A glutamate stands out from a helix near the N-terminus of the target, with isoleucine, phenylalanine and threonine close by. The target is the plasmid maintenance system killer protein, toxin HigB-1, from Neisseria zoodegmatis, and the binder is a nanobody.

Target sequence: MIKSFKHKGLAIFFETGNKAGIQANHAEKLKLQLSALNRATSPRDVNAPGWQLHQLSGNLKDHWSIKVNGNWRITFRFNGNDVEVVDYQDYH

Starting nanobody: QVQLQESGGGTVQPGGSLKLSCSAAPELFSSLRNIGWFRQAPGQEREFVAGIVSRYGIDYYADSVKGRFTISRDNAMNAVYLQMNSVKAEDTAVYYCAANSEIGGFDDAEDIDYWGQGTQVTVSS

Modelled complex:
């Protein structure tokens, strides 16, 4: 279950559907990915085709990344069965 | 039976202030994920005004009310308030308390789980 967000606009979108804080053309994919993250108990539960799941390195070793569209990614970490510090950034 | 109860509507002069209240039974209030306000002017659809994301305590606003209206939540009173400042004639509407217990669906009036009965706000000189 998603317990916290780093990105405020993504948190509002997840909880309400309000798109003001996200790229509007990402809304359908973000809804799918956030729903999957909310159900996930491990990183493999979000290893869908085209999402390019990978673990980050260095100081973010416990963090994972999935691709939204273009250069945009969702990053997050697991704490047991929960997902935390969900962020949404352009990695150009 | 109405599960959300509004109060505080009335007539206010342009530039004035008014505070709306919405309350619910404790068990309903504790289950709500999103709570806020919509409004409906005559001949228009209900439009979003302000909301609170309960889990994260995040408040957010329609562009037309940013900087003038403030939404707040009182968990001890099981209530949400809309402080309306610097009101304009265009703010004249029936104001509805609205809430969802599920994720999503707060961006469209057709997807709202719970409505209050509405309270009239009239801005007139």

Every verdict on binding here comes from scoring a predicted interface, so neither structures nor outcomes are measured. Numbering runs sequentially along each chain. All swaps are in the binder, and each variant is compared with the parent sequence, the best design up to that point.

What does threonine in place of Asn34 do in CDR1, given that the starting nanobody has no reliable pose from which to read contacts?

Prediction: Predicted affinity rises sharply, and this variant becomes the parent sequence. Thr34 rests against the target's Thr16. Its compact, branched side chain may fit there better than an amide.

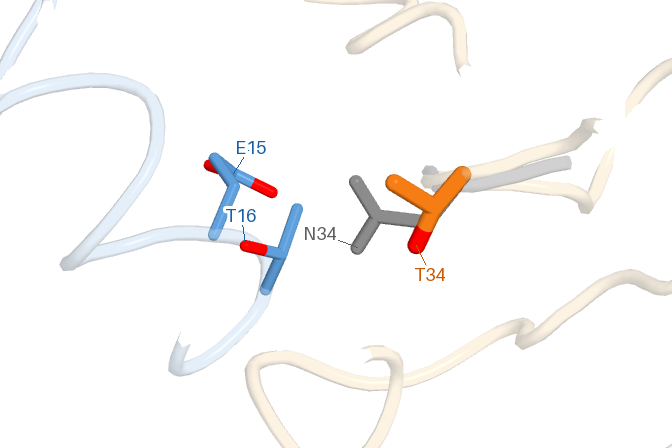
Threonine in place of Asn34 near the target's Glu15 and Thr16, with the old side chain gray, the new one orange and target residues blue. Each close-up shows one of several predicted models, with close polar atoms joined by dashes; some don't hold up in repeat predictions, and the text doesn't count them.

Tyr60 in CDR2 lies against the target's Ile12, Thr16 and Asn18. How does phenylalanine fare in its place?

Prediction: The swap is computed to be unfavorable. The ring touches the same residues, so the missing hydroxyl probably matters beside these partly polar neighbors.

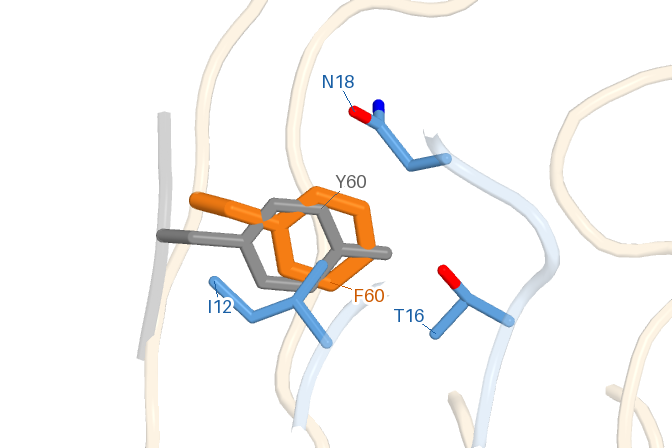
Phenylalanine in place of Tyr60, beside the target's Ile12, Thr16 and Asn18.

Gly104 in CDR3 forms a backbone-to-backbone hydrogen bond with the target's Glu15. What follows from tryptophan in its place?

Prediction: Predicted affinity falls steeply. Tryptophan keeps the bond and reaches the target's Phe13, Phe14, Lys31 and Leu34, but binder Tyr56 loses the target's Ser4. Accommodating the bulk may disturb the fit elsewhere.

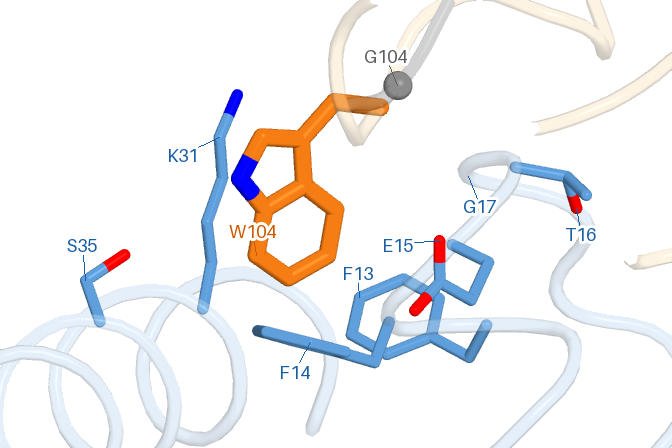
Tryptophan in place of Gly104, with target residues including Phe13, Phe14, Glu15 and Lys31.

What about lysine in place of Tyr60, the ring that covers the target's Ile12, Thr16 and Asn18?

Prediction: This is computed to be strongly unfavorable, and no dependable pose emerges. A flexible, charged chain is probably a poor substitute for a broad ring over isoleucine.

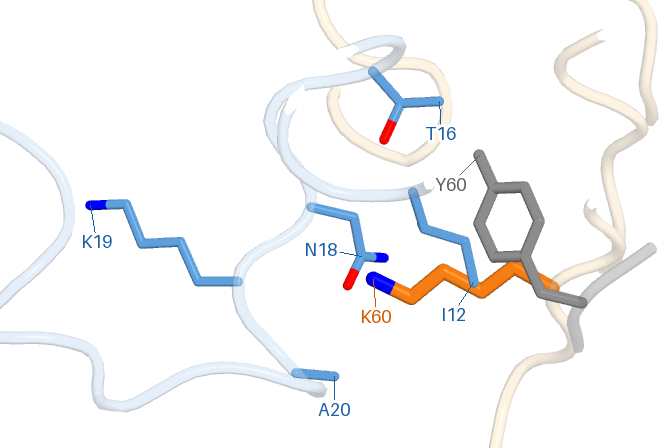
Lysine in place of Tyr60, overlaid on the parent's pose near the target's Ile12, Thr16 and Asn18.

In CDR3, Ser101 has no steady contact, Ile103 touches the target's Phe14 and Glu15, and Asp107 meets its Gly17 and bonds backbone to backbone with its Thr16. What happens with glycine, proline and glycine in their respective places?

Prediction: There is a large fall in predicted affinity. Pro103 retains only the target's Glu15, Gly107 just grazes its Thr16, and Gly101 makes no steady contact. The loop's shape may change, though no single swap can be blamed.

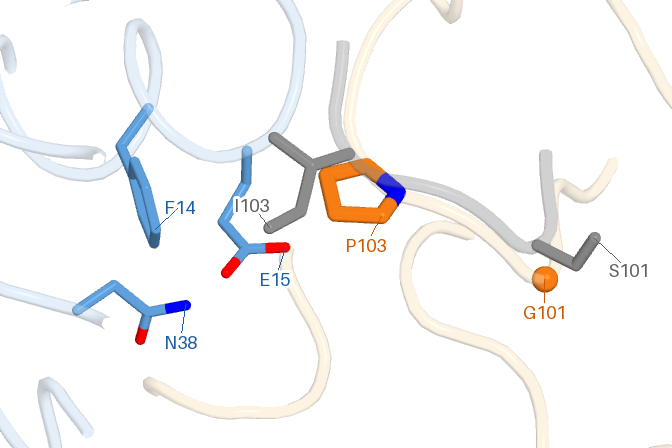
Proline in place of Ile103 and glycine in place of Ser101, with the target's Phe14, Glu15 and Asn38.

Arg55 in CDR2 skims the target's Met1, Ile2 and Glu15, while Ile103 leans on its Phe14 and Glu15. How do methionine in place of Arg55 and arginine in place of Ile103 fare together?

Prediction: The pair is computed to be favorable, and both swaps are kept. Met55 remains peripheral, while Arg103 preserves the packing and adds a salt bridge to the target's Glu15. Binder Asp107 loses its backbone bond but gains contact with the target's Asn18. Charge pairing plausibly helps, although neither swap is tested alone.

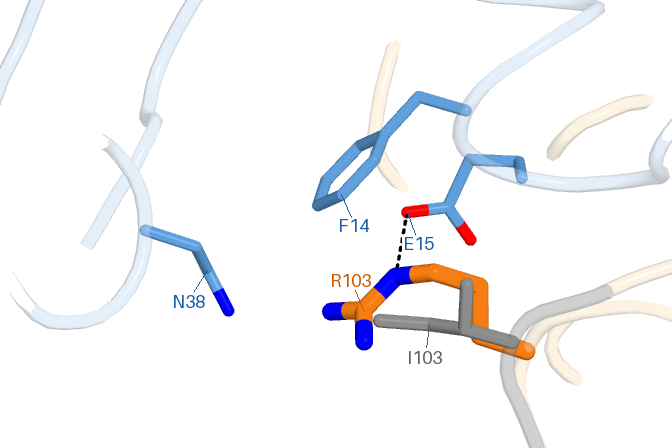
Arginine in place of Ile103, near the target's Phe14, Glu15 and Asn38.

Ile58 in CDR2 sits against the target's Lys8 and Ile12, and Asp113 in CDR3 has no steady partner. What comes of alanine in place of Ile58 with lysine in place of Asp113?

Prediction: Predicted affinity falls sharply, and the binder can no longer be placed with confidence. Lost hydrophobic packing, the charge reversal or both could be responsible.

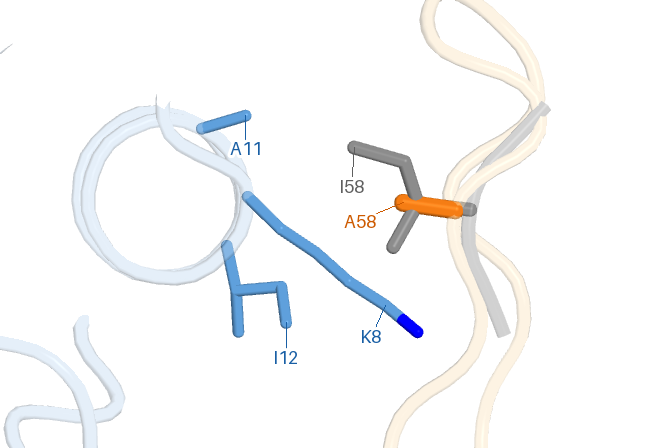
Alanine in place of Ile58, overlaid on the parent's pose by the target's Lys8, Ala11 and Ile12.

Gly57 in CDR2 has no steady contact, Gly105 in CDR3 shares a backbone hydrogen bond with the target's Thr16, and Asp107 touches its Gly17 and Asn18. What if lysine, asparagine and glutamate take their respective places?

Prediction: Predicted affinity rises, and all three swaps enter the parent sequence. Glu107 hydrogen-bonds to the target's Asn18, Asn105 only brushes its Thr16, and Lys57 finds no steady partner. Glutamate's longer reach may help, but the contacts explain the gain poorly, since position 105 loses its backbone bond and binder Arg103 its salt bridge.

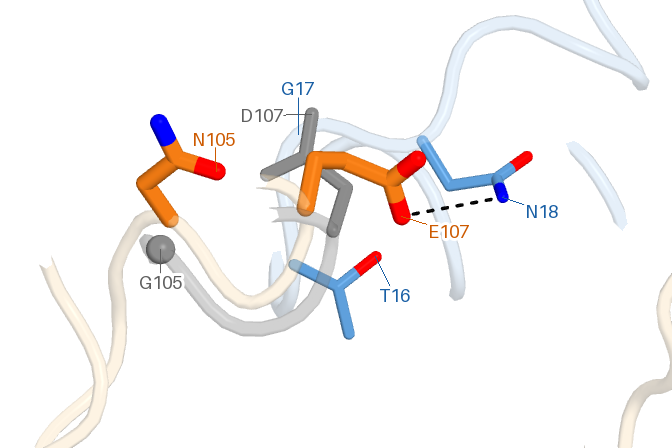
Glutamate in place of Asp107 and asparagine in place of Gly105, with the target's Thr16, Gly17 and Asn18.

Suppose alanine in place of Ile58, which touches the target's Lys8 and Ile12, comes with methionine in place of Ile35 in CDR1 and arginine in place of Glu102 in CDR3, neither a steady contact. What results?

Prediction: The combination is computed to be highly unfavorable. Ala58 keeps both neighbors and the other two gain none. Binder Tyr56, however, moves its hydrogen bond from the backbone of the target's Ile2 to that of Lys6, suggesting that CDR2 sits differently.

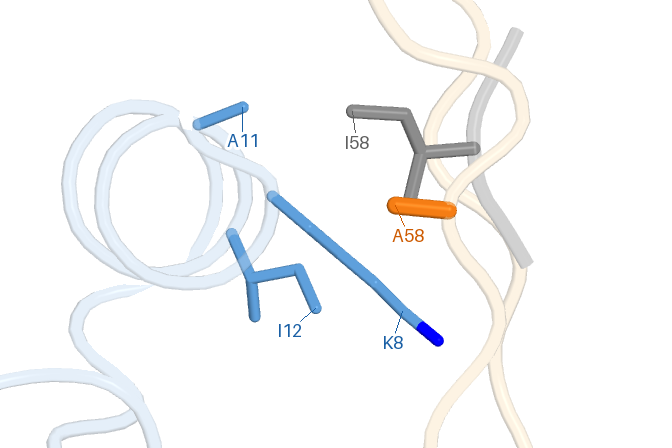
Alanine in place of Ile58, with the target's Lys8, Ala11 and Ile12.

How does alanine in place of Ile58 fare alone, against the same Lys8 and Ile12 of the target?

Prediction: Predicted affinity falls. Ala58 holds the target's Ile12 but loses its Lys8, while binder Tyr56 picks up the target's Ala11 and Phe14. A methyl group seems too small here, and the companion swaps probably deepen the earlier losses.

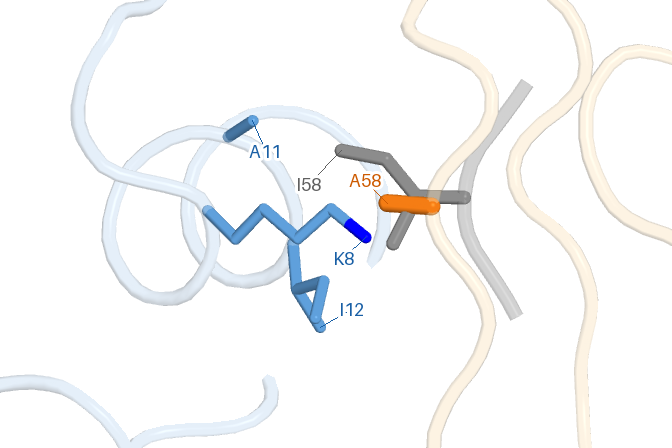
Alanine alone in place of Ile58, beside the target's Lys8, Ala11 and Ile12.

Asp108 in CDR3 makes no lasting contact with the target. What does threonine do in its place?

Prediction: Predicted affinity is essentially unchanged, and the parent sequence stays. Thr108 also lacks a target partner, which likely explains the indifference.

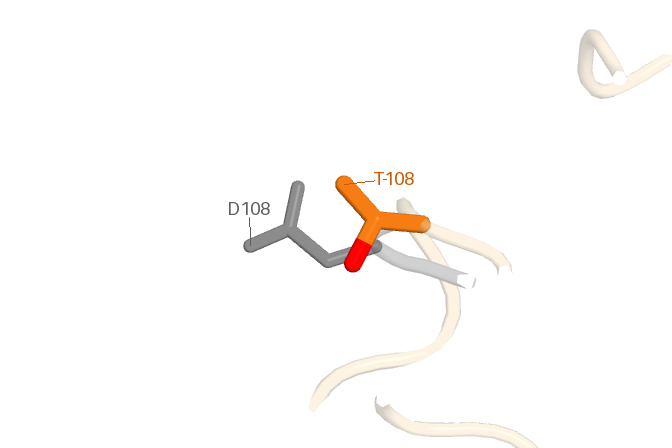
Threonine in place of Asp108, with no target residue near enough to draw.

Tyr56 in CDR2 hydrogen-bonds to the backbone of the target's Ile2 and nestles among its Lys3, Ser4, Phe5 and Glu15. Binder Asp59 and Gly104 make backbone hydrogen bonds to the target's Lys8 and Glu15, respectively. What happens with phenylalanine in place of Tyr56, serine in place of Asp59 and glutamate in place of Gly104?

Prediction: Computed affinity falls a long way, leaving no trustworthy pose. Phenylalanine lacks the hydrogen-bonding hydroxyl, and the new glutamate may repel the target's Glu15, but these effects cannot be separated.

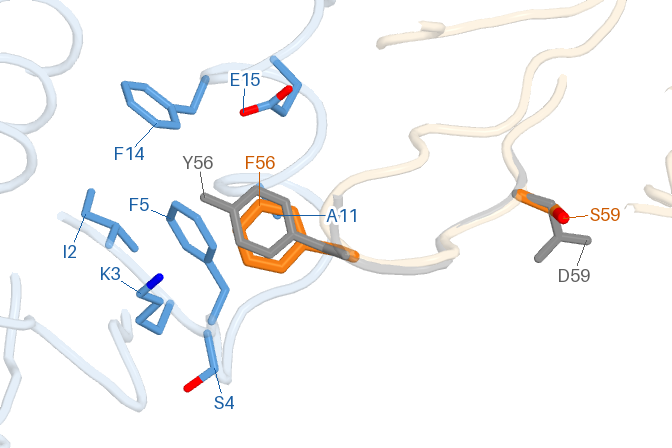
Phenylalanine in place of Tyr56 and serine in place of Asp59, overlaid on the parent's pose near the target's Ile2, Phe5 and Glu15.

What does methionine alone do in place of Tyr56, which spans the target's Ile2 to Phe5 and its Glu15?

Prediction: The swap is computed to be very unfavorable. Met56 touches only the target's Ser4 and Phe5, the bond to its Ile2 disappears, and binder Asp59 loses its bond too. Tyrosine's combination of ring and hydroxyl appears to anchor this loop.

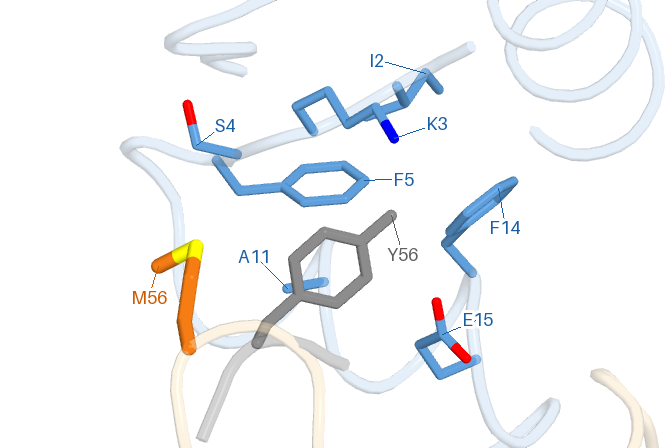
Methionine in place of Tyr56, with target residues including Ile2, Ser4, Phe5 and Glu15.

Val53 in CDR2 touches the target's Glu15, Tyr56 lies along its N-terminal segment, and Glu107 bonds to its Asn18. How do leucine, isoleucine and serine fare in their respective places?

Prediction: Predicted affinity falls heavily, and the pose shifts. Leu53 adds the target's Ile12, but Ile56 keeps only its Phe5, and Ser107 scarcely reaches its Thr16 and Asn18. Losing tyrosine probably contributes, as with methionine.

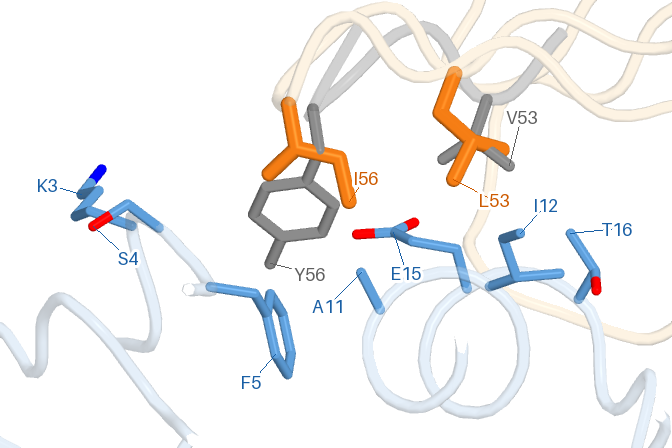
Isoleucine in place of Tyr56 and leucine in place of Val53, near the target's Phe5, Ile12 and Glu15.

Met55 lightly brushes the target's Met1, Ile2 and Glu15. What does tryptophan bring in its place?

Prediction: This variant is computed to be unfavorable. Trp55 settles against the target's Met1, but binder Asp59 loses its backbone bond to the target's Lys8. The large ring may nudge CDR2 out of position.

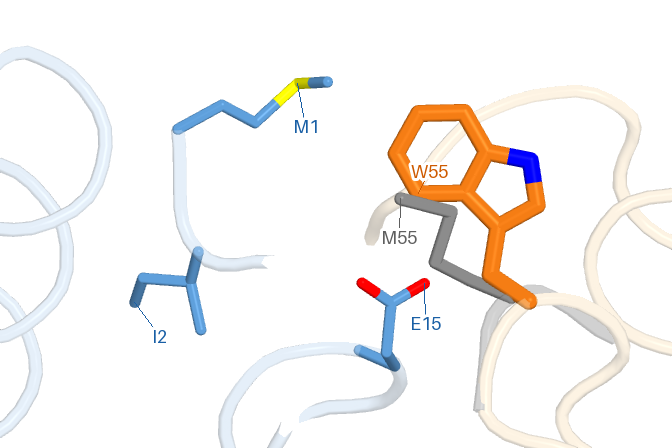
Tryptophan in place of Met55, beside the target's Met1, Ile2 and Glu15.

Tyr60 covers the target's Ile12, Thr16 and Asn18, Arg103 meets its Phe14 and Glu15, and Phe106 in CDR3 holds its Thr16 through packing and a backbone bond. What follows from arginine, lysine and tyrosine in their respective places?

Prediction: Modelled affinity falls sharply, and the pose becomes uncertain. The result resembles that of lysine at position 60, making Arg60 a suspect, though the other swaps may contribute.

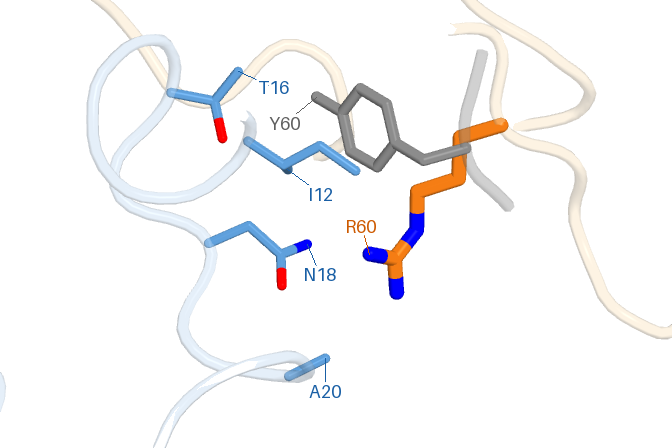
Arginine in place of Tyr60, with the target's Ile12, Thr16, Asn18 and Ala20.

Ser101 has no steady contact with the target. What does proline do in its place?

Prediction: Predicted affinity holds about level, and the swap is not carried forward. Pro101 makes no steady contact either, and the loop apparently tolerates its rigidity.

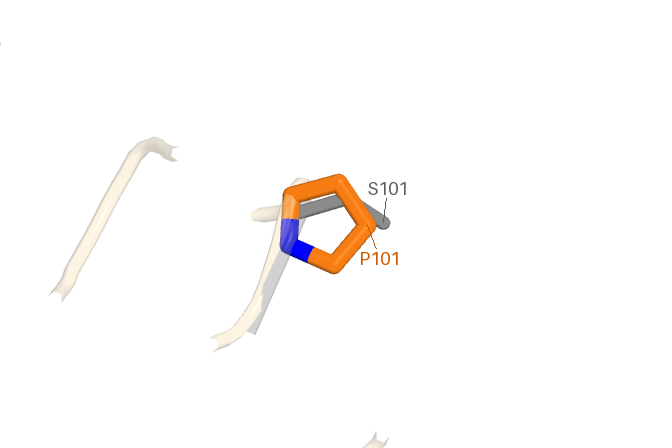
Proline in place of Ser101, with no target residue close enough to show.

The best design carries Thr34, Met55, Lys57, Arg103, Asn105 and Glu107. Its predicted affinity is far above that of the start, and its interface is modelled with confidence.

Final sequence: QVQLQESGGGTVQPGGSLKLSCSAAPELFSSLRTIGWFRQAPGQEREFVAGIVSMYKIDYYADSVKGRFTISRDNAMNAVYLQMNSVKAEDTAVYYCAANSERGNFEDAEDIDYWGQGTQVTVSS

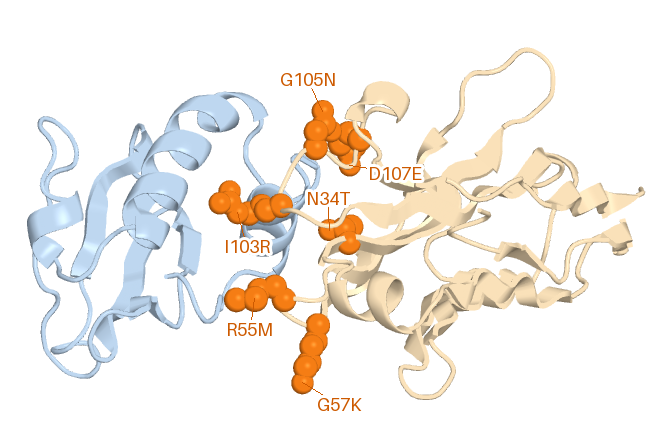
The whole final complex, with the target pale blue, the binder pale orange and side chains that differ from the start as orange spheres.

The predictions favor a binder that surrounds the target's Glu15 and Thr16. In the final model, Glu15 receives a salt bridge from binder Arg33, packing from Val53 and Arg103, and a backbone bond from Gly104, while binder Phe106 holds Thr16. Threonine at binder position 34 is strongly preferred to asparagine. Long, charged side chains at 103 and 107 also appear suitable, although both arrive alongside other swaps.

In CDR2, the predictions favor tyrosine at 56 for the target's N-terminal segment, a substantial hydrophobic side chain at 58 for its Lys8 and Ile12, an intact backbone bond at 59, and tyrosine at 60 across its Ile12, Thr16 and Asn18. They argue against replacing either tyrosine, shrinking Ile58, or putting tryptophan at 55 or 104, where added contacts come with lower predicted affinity. Binder positions 101 and 108 tolerate the single swaps tried, without a computed gain.